# Antibody Fv variants against the molybdopterin synthase sulfur carrier subunit

Target, the molybdopterin synthase sulfur carrier subunit: MAVEILYFAWVRQKVGKGAERIALPPGATDIAGLMAHLAAQSPGHAEAFAHGKQIRAAVNQEFVAPGHPVKDGDEVAFFPPVTGG

Starting Fv (heavy chain H: and light chain L:, each numbered sequentially): VH: QITLKESGPTLVKPTQTLTLTCSFSGFSLSTIGMGVGWIRQPPGKALEWLALINAKDSKTHTTSLKTRLTISKDTSKNQVVLTMTNMDPVDTATYYCARHVMTSDIVGAIFDIWGQGTTVTVSS VL: ELVLTQPPSVSAAPGQKVTISCSGSSSKTRSYAISWYQQLPGTAPKLLIYDNNERPSGIPDRFSGSKSGTSATLGITGLQTGDEADYYCGTGDYLSGESVFGGGTELTVL

In silico complex, binder last:
């Protein structure tokens, strides 16, 4: 399963890239699982997702909660609340 | 080098349908975060955003014209097509296509590279 | 609906500084990043500033941008006759896919 990721604002800065495509392991089936998987990818990812409660997510341009499922080919955006942007 | 170029008729009659093609090179609409938008400018007037299509085939149209506009893409040909129905003399304008890209802010997207524009006159 | 309002025209002498304002109609504009475009006579618009204050490669630093609250400002120092153009502010929302431009400001260098 593969998803396309966009990063914005301080999340983008800590990760060190604006976009990436990533393959998910079979057990990572929702946004919370995706975030846990991403946190393990590099020191920058770990730093960004250490404060995961301060990150908002959208799937295919719609706001979602951490329990929202992730499907093959989804576009997922991670960004802080827009007041700090 | 990134380039975009508009093509289509320069004169249409009222009630006719306008079809414009944006041919681009140097980027692909298969790349996440990429899009192509259309903007028009009546003579001596402000820029007006019309429509956007992105790599995920998401399509957005300005609300005032959404029933008259259709946007589509052919990723293999690097082309985007805008269709506008029921043309009227007030639709006389220069029509631009431009590359749409995300910036670091989720509410800060931009048009970073523009075509030269094509002038369309609507007259009987 | 977000409306971006600009003065219709500004003028200044060569070598001077000018500022062009861009005011949002909604408190939501506080969270939006503003871009600026230059349109020289008879040409397509060109990106000058993005993310409120960032310059693309090739834009000289005499062009600057800032934002406070719902108002953004383009600053141009060391004015040249070649700066005579229309200037537009704009923004775009990733989630909705919508974009908006200001009404434009005509800069005259006298």
């Amino acid at each position: 399963m593969a998803v396309e990721i966009l990063y914005f604002a301080w999340v983008r800065q800590k990760v060190g890239k604006g976009a990436e495509r990533i393959a998910l392991p079979p057990g990572a089936t929702d946004i919370a699982g995706l975030m846990a998987h991403l946190a393990a990818q590099s020191p920058g990812h770990a730093e960004a997702f250490a404060h995961g409660k301060q990150i908002r997510a959208a799937v295919n341009q719609e706001f979602v909660a951490p329990g929202h499922p992730v499907k093959d080919g989804d576009e997922v955006a991670f960004f802080p609340p827009v007041t700090g942007g | 080098q990134i380039t975009l170029k508009e093509s289509g008729p320069t004169l249409v009659k009222p009630t006719q349908t306008l079809t414009l093609t944006c041919s681009f090179s140097g980027f692909s609409l298969s790349t996440i975060g990429m899009g192509v938008g259309w903007i028009r400018q009546p003579p001596g007037k402000a820029l007006e955003w019309l429509a956007l299509i992105n790599a995920k085939d998401s399509k957005t149209h300005t609300t005032s014209l959404k029933t008259r506009l259709t946007i589509s893409k052919d990723t293999s040909k690097n082309q985007v097509v805008l269709t506008m129905t029921n043309m009227d003399p007030v639709d006389t304008a220069t029509y631009y296509c431009a590359r749409h890209v995300m910036t670091s802010d989720i509410v800060g997207a931009i048009f970073d590279i523009w075509g030269q524009g094509t002038t369309v006159t609507v007259s009987s | 609906e977000l409306v971006l309002t600009q003065p219709p025209s500004v003028s200044a002498a060569p070598g001077q500084k000018v500022t062009i304002s861009c005011s949002g109609s909604s408190s939501k504009t506080r969270s939006y990043a503003i871009s600026w475009y230059q349109q020289l006579p008879g040409t397509a618009p060109k990106l000058l500033i993005y993310d409120n204050n960032e310059r693309p490669s090739g834009i000289p630093d005499r062009f600057s941008g800032s934002k406070s609250g719902t108002s953004a400002t383009l600053g141009i120092t060391g004015l040249q006759t070649g700066d005579e153009a229309d200037y537009y502010c704009g923004t775009g929302d990733y989630l909705s896919g919508e974009s908006v431009f200001g009404g434009g400001t005509e800069l005259t260098v006298l």

All structures and binding effects were computed from models rather than measured.

## Trial 1

The first variant carried histidine in place of H:Ser58, which hydrogen-bonded to target Gln61, and tyrosine in place of L:Leu95, which lay against target Gln61 and Phe63. It scored far below the starting design. No reliable complex emerged, possibly because the rings crowded Gln61.

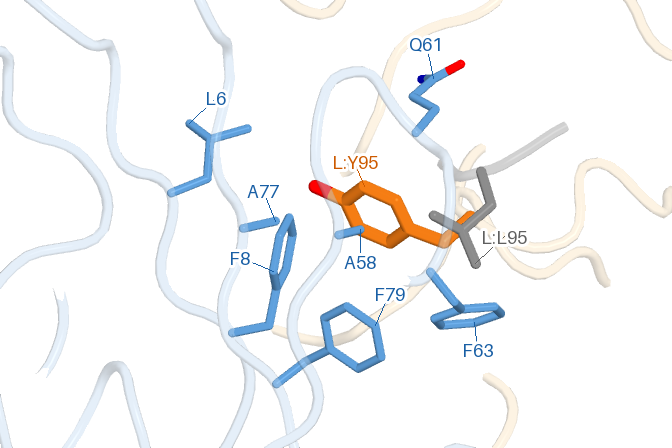
Tyrosine (orange) in place of L:Leu95 (gray), with target residues including Gln61 and Phe63 in blue. Throughout, dashed lines are the polar contacts of just the one model drawn; the text counts only contacts that most of the models share.

## Trial 2

Asparagine was tried in place of H:Ser58, a partner of target Gln61, with leucine in place of L:Ser31, which touched target Val82. The pair was predicted to diminish binding sharply. Its placement was too uncertain to show why.

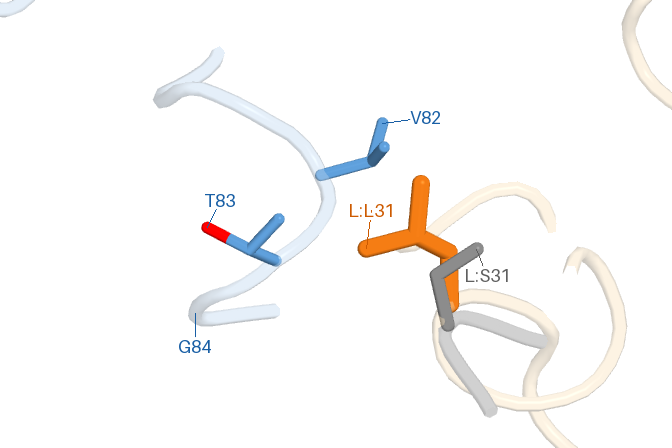
Leucine in place of L:Ser31, overlaid on the parent pose near target Val82 and Thr83.

## Trial 3

Methionine went in place of H:Gly33, which grazed target Leu6, and phenylalanine in place of H:Ser104, which touched target Arg12 and bonded backbone to backbone with Ala9. A much weaker binder was expected. The model gave no dependable pose; either small residue may have occupied a tight space.

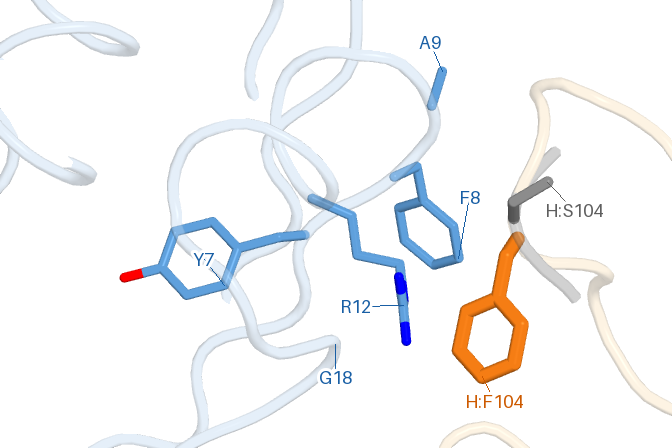
Phenylalanine in place of H:Ser104, near target Ala9 and Arg12.

## Trial 4

This trial put tyrosine in place of both H:Ile106, which contacted target Phe8 and Phe79, and L:Gly97, which brushed target Gln61. It scored far below the parent sequence. Added bulk was a plausible cause, though no trustworthy structure was obtained.

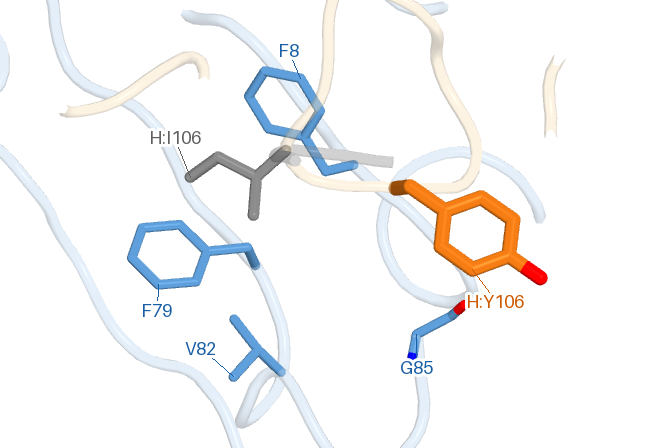
Tyrosine in place of H:Ile106, overlaid on the parent pose near target Phe8 and Phe79.

## Trial 5

The swaps were leucine in place of H:Met102, which rested on target Phe8, and serine in place of H:Asp105, which scarcely reached that ring. Together they were predicted to boost binding, and the variant became the parent sequence.

H:Leu102 contacted both target Leu6 and Phe8, while H:Ser105 stayed peripheral. H:Ile32 gained target Ala19, Glu20 and Arg21, although H:Ile106 lost its packing with target Phe8, as did L:Tyr94 with target Glu75. Broader hydrophobic coverage or removal of a charge near Phe8 may have helped.

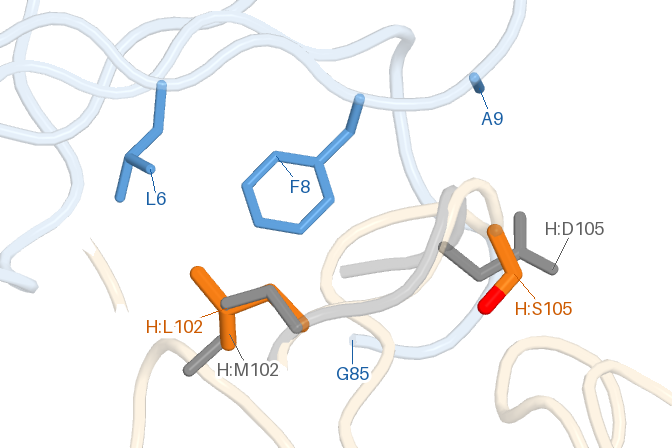
Leucine in place of H:Met102 and serine in place of H:Asp105, near target Leu6 and Phe8.

## Trial 6

Phenylalanine was introduced in place of both H:Ile106 and L:Tyr94. The isoleucine had touched target Phe79, Pro80 and Val82; the tyrosine had contacted target Leu6, Phe8, Gln61 and Ala77 and hydrogen-bonded to Glu75. The variant scored below the parent sequence. H:Phe106 lost Pro80, and L:Phe94 lost Ala77 and the Glu75 bond, suggesting a role for the tyrosine hydroxyl.

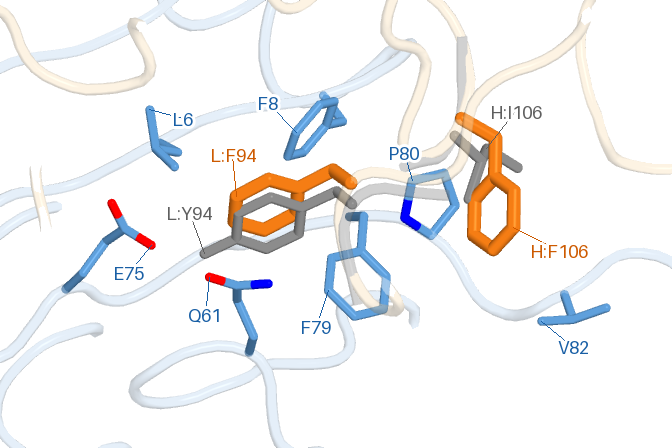
Phenylalanine in place of L:Tyr94 and H:Ile106, near target Phe8, Glu75 and Phe79.

## Trial 7

Alanine in place of H:Ser105, which skimmed target Phe8 and Ala9, accompanied leucine in place of H:Val107, which met target Phe79. The result was expected to be a stronger binder, and both swaps were carried forward. H:Leu107 reached Phe8 as well as Phe79, whereas H:Ala105 made little contact. Bridging the two rings may have contributed.

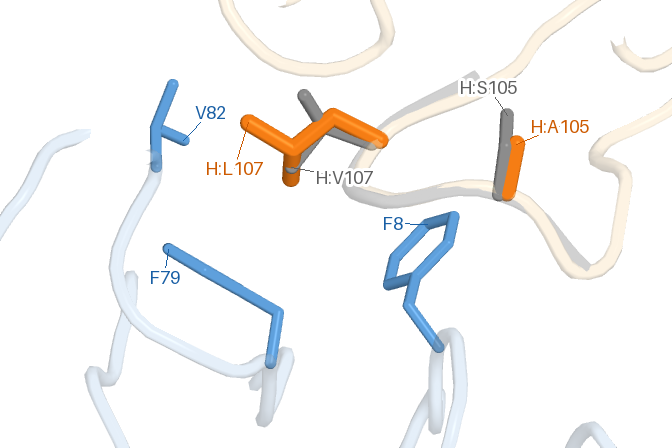
Leucine in place of H:Val107 and alanine in place of H:Ser105, near target Phe8 and Phe79.

## Trial 8

This variant had proline in place of H:Leu102, which covered target Leu6 and Phe8, and valine in place of H:Thr103, whose backbone bonded to target Arg12. Predicted binding diminished greatly. H:Pro102 lost Leu6 and H:Val103 lost the Arg12 bond, although L:Ser31 gained a bond to target Thr83. Proline may have distorted the loop.

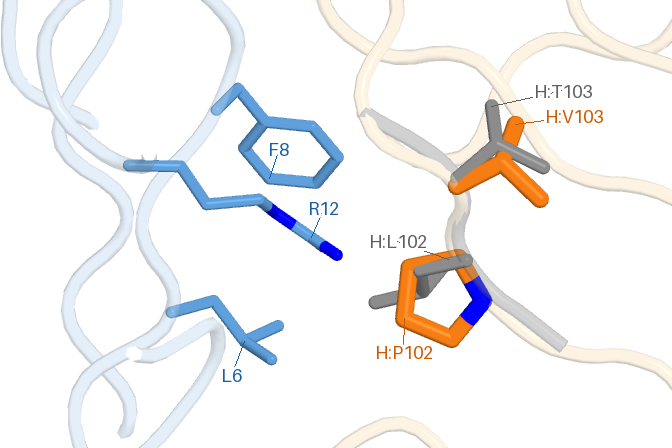
Proline in place of H:Leu102 and valine in place of H:Thr103, near target Leu6, Phe8 and Arg12.

## Trial 9

Valine was tested in place of H:Ser104, the backbone partner of target Ala9, with phenylalanine in place of H:Ile106, which touched target Phe79 and Pro80. The pair scored far below the parent sequence. Those contacts persisted, with target Arg12 and Val82 added, so the contacts did not explain the drop.

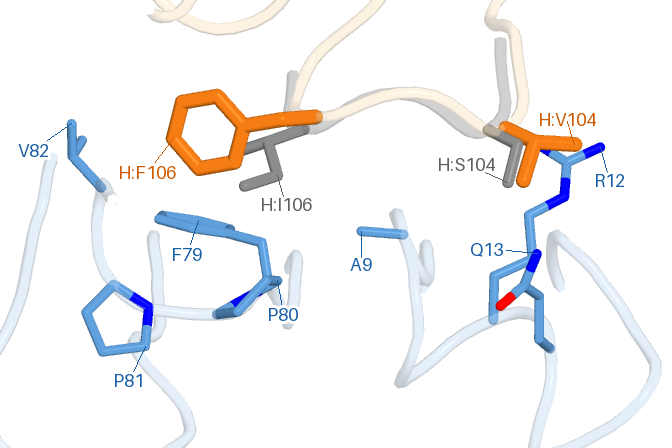
Phenylalanine in place of H:Ile106 and valine in place of H:Ser104, near target Ala9, Arg12 and Phe79.

## Trial 10

Asparagine stood in place of H:Leu102, which contacted target Leu6 and Phe8, and tryptophan in place of L:Leu95, which touched target Phe63 and bonded through its backbone to Gln61. A far weaker binder was predicted.

The tryptophan added target Ala58 and Phe79, but hydrogen bonds to Gln61 disappeared at that position, H:Asn54 and H:Ser58. H:Asn102 lost Leu6. The broken bonds and a polar amide on a hydrophobic patch probably outweighed the extra packing.

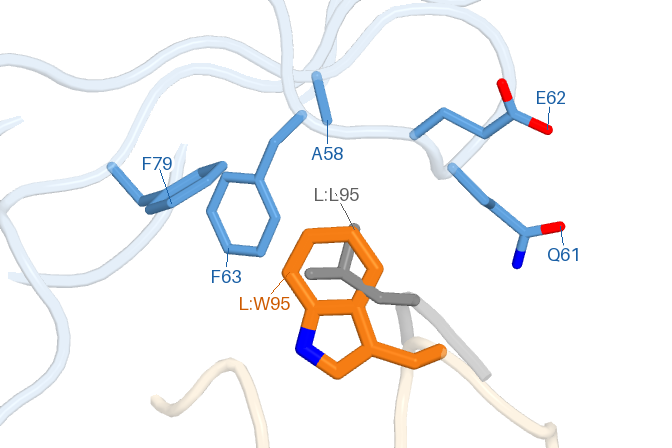
Tryptophan in place of L:Leu95, near target Ala58, Gln61, Phe63 and Phe79.

## Trial 11

Phenylalanine in place of H:Gly33, which hardly contacted target Leu6 and Glu75, was paired with histidine in place of H:Lys56. The lysine had formed a salt bridge with target Glu4, bonded to the Gly73 backbone and touched Glu75. The swaps were predicted to diminish binding severely. No convincing pose resulted, but a short, mostly neutral histidine would probably lose the salt bridge.

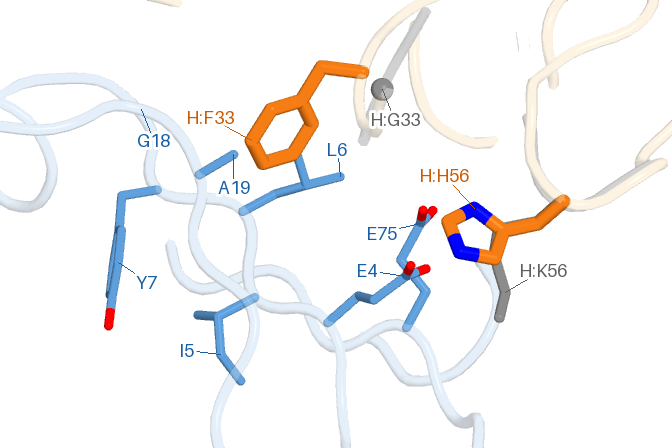
Histidine in place of H:Lys56 and phenylalanine in place of H:Gly33, overlaid on the parent pose near target Glu4, Leu6 and Glu75.

## Trial 12

Tyrosine went in place of H:Lys56, the charged partner of target Glu4, and glutamine in place of L:Ser27, which grazed target Gly84 and Gly85. This variant scored far below the parent sequence. Its geometry was unresolved, though losing the positive charge was again a plausible cause.

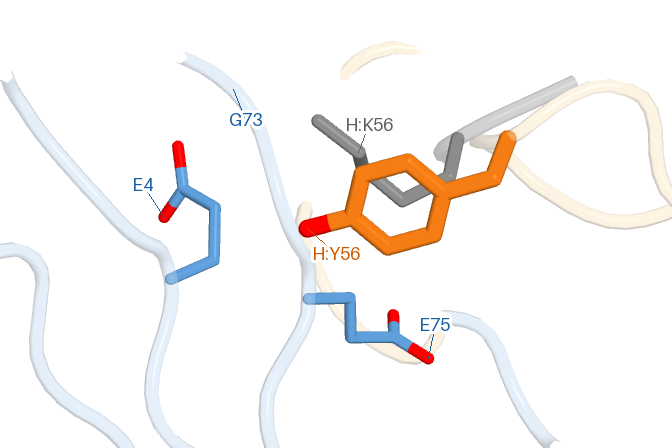
Tyrosine in place of H:Lys56, near target Glu4, Gly73 and Glu75.

## Trial 13

Threonine was used in place of both H:Ser104, bonded to target Ala9, and L:Leu95, set against target Gln61 and Phe63. Much weaker binding was expected. The complex could not be modelled reliably; threonine may have covered Phe63 less well than leucine.

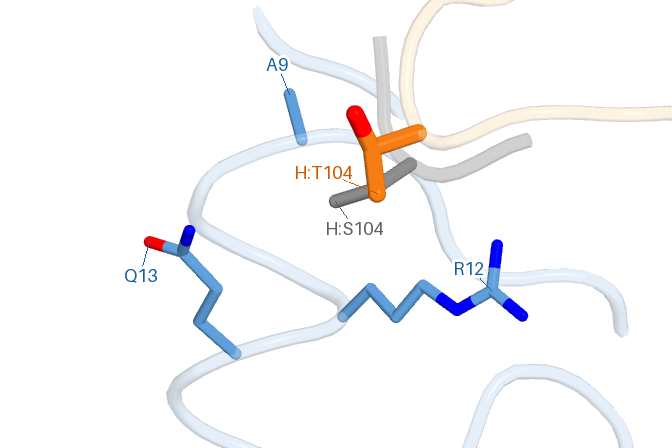
Threonine in place of H:Ser104, near target Ala9, Arg12 and Gln13.

## Trial 14

The swaps were isoleucine in place of H:Leu107, which spanned target Phe8 and Phe79, and tyrosine in place of L:Leu95, beside target Gln61 and Phe63. They scored far below the parent sequence, without a credible pose. The tyrosine, shared with trial 1, was a likely contributor but was never tested alone.

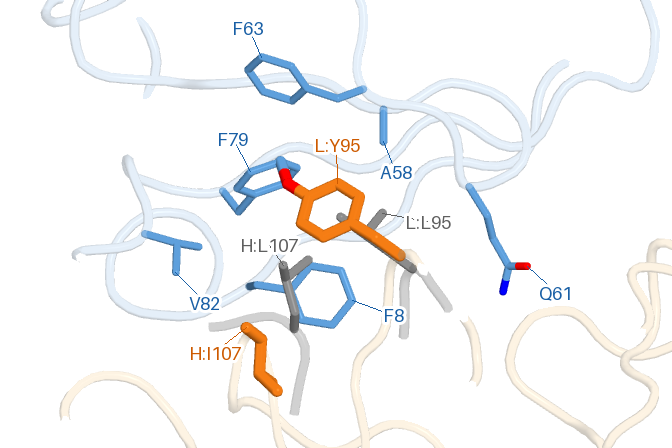
Tyrosine in place of L:Leu95 and isoleucine in place of H:Leu107, near target Phe8, Phe63 and Phe79.

## Trial 15

Glutamine in place of H:Ser104, which paired with target Ala9, came with valine in place of L:Tyr94, which engaged target Leu6, Phe8, Gln61, Glu75 and Ala77. The combination was predicted to diminish binding greatly. New contacts could not be assigned, but valine presumably replaced neither the ring's packing nor the hydroxyl's bond.

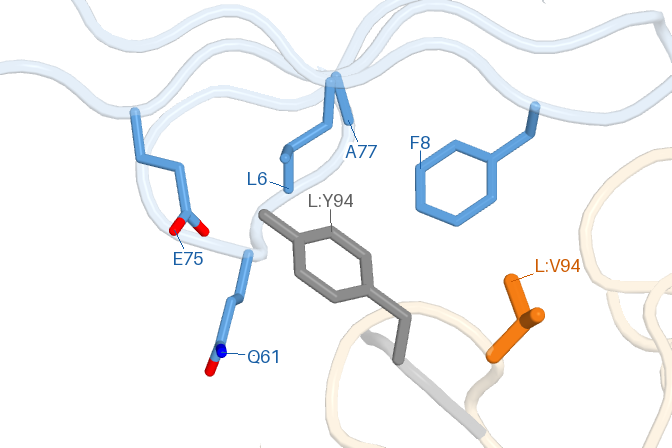
Valine in place of L:Tyr94, near target Leu6, Phe8, Gln61 and Glu75.

## Trial 16

This trial put tryptophan in place of H:Ile32, which lay across target Glu4, Leu6 and Ala19 to Arg21, and methionine in place of H:Thr103, a backbone partner of target Arg12. The variant was expected to be a much weaker binder. It found no settled pose, perhaps because tryptophan was too bulky against the strands.

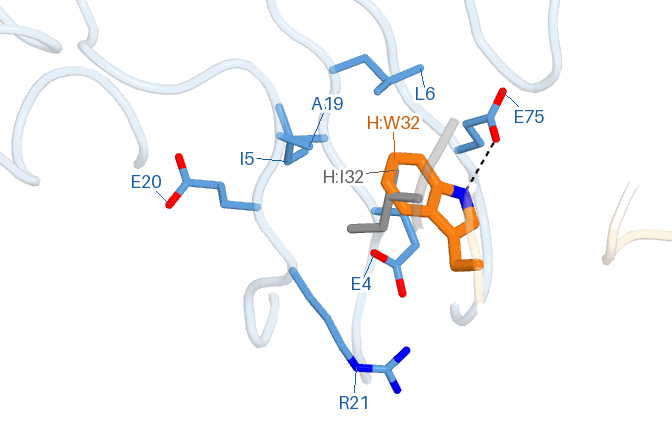
Tryptophan in place of H:Ile32, near target Glu4, Leu6 and Ala19.

## Trial 17

Methionine was tried in place of H:Leu107, which contacted target Phe8 and Phe79, with histidine in place of L:Arg30, which touched target Gly84 and bonded to its backbone. The pair scored above the parent sequence and was kept.

H:Met107 shifted to target Val82, and L:His30 touched Gly84 without the bond. H:Ile106 exchanged target Pro80 for Phe8, while L:Ser31 bonded to the backbone of target Thr83. The benefit may have come from these neighboring adjustments, since the swapped residues' own contacts did not explain it.

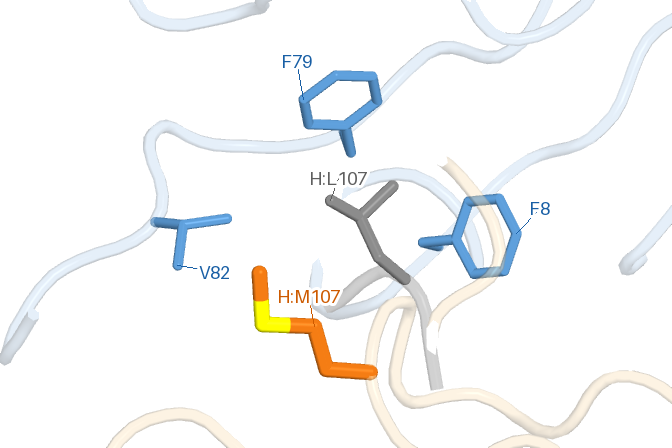
Methionine in place of H:Leu107, near target Phe8, Phe79 and Val82.

## Final design and target preferences

The best variant was that of trial 17: VH: QITLKESGPTLVKPTQTLTLTCSFSGFSLSTIGMGVGWIRQPPGKALEWLALINAKDSKTHTTSLKTRLTISKDTSKNQVVLTMTNMDPVDTATYYCARHVLTSAIMGAIFDIWGQGTTVTVSS VL: ELVLTQPPSVSAAPGQKVTISCSGSSSKTHSYAISWYQQLPGTAPKLLIYDNNERPSGIPDRFSGSKSGTSATLGITGLQTGDEADYYCGTGDYLSGESVFGGGTELTVL

It differed from the start by H:Leu102, H:Ala105, H:Met107 and L:His30, and scored far above it with a confidently modelled interface.

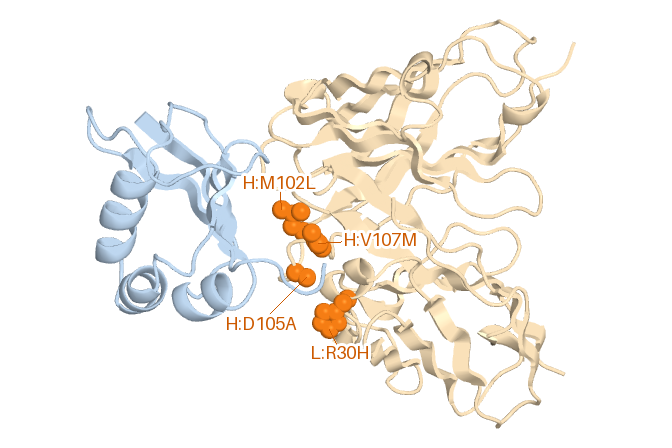
The final complex, with the target pale blue, the binder pale orange and side chains changed from the start as orange spheres.

Because swaps came in pairs, preferences at single positions remained inferences. The predictions favored medium-sized hydrophobic side chains over the target's strands and adjoining loops: H:Ile32 and H:Leu102 at target Leu6, H:Ile106 at target Phe8 and Phe79, H:Met107 at target Val82, and L:Leu95 at target Phe63. L:Tyr94 supplied both aromatic packing and a bond to target Glu75.

Around this core, they favored the positive H:Lys56 opposite target Glu4, small polar H:Asn54 and H:Ser58 at target Gln61, and backbone bonds from H:Thr103 and H:Ser104 to target Arg12 and Ala9. A small neutral residue suited H:105, while L:His30 and L:Ser31 met the target's tail.

The predictions argued against aromatic rings at H:32, H:33, H:56, H:106 and L:95, enlarging H:Ser58 or H:Ser104, proline or asparagine at H:102, and removing the ring or hydroxyl of L:Tyr94.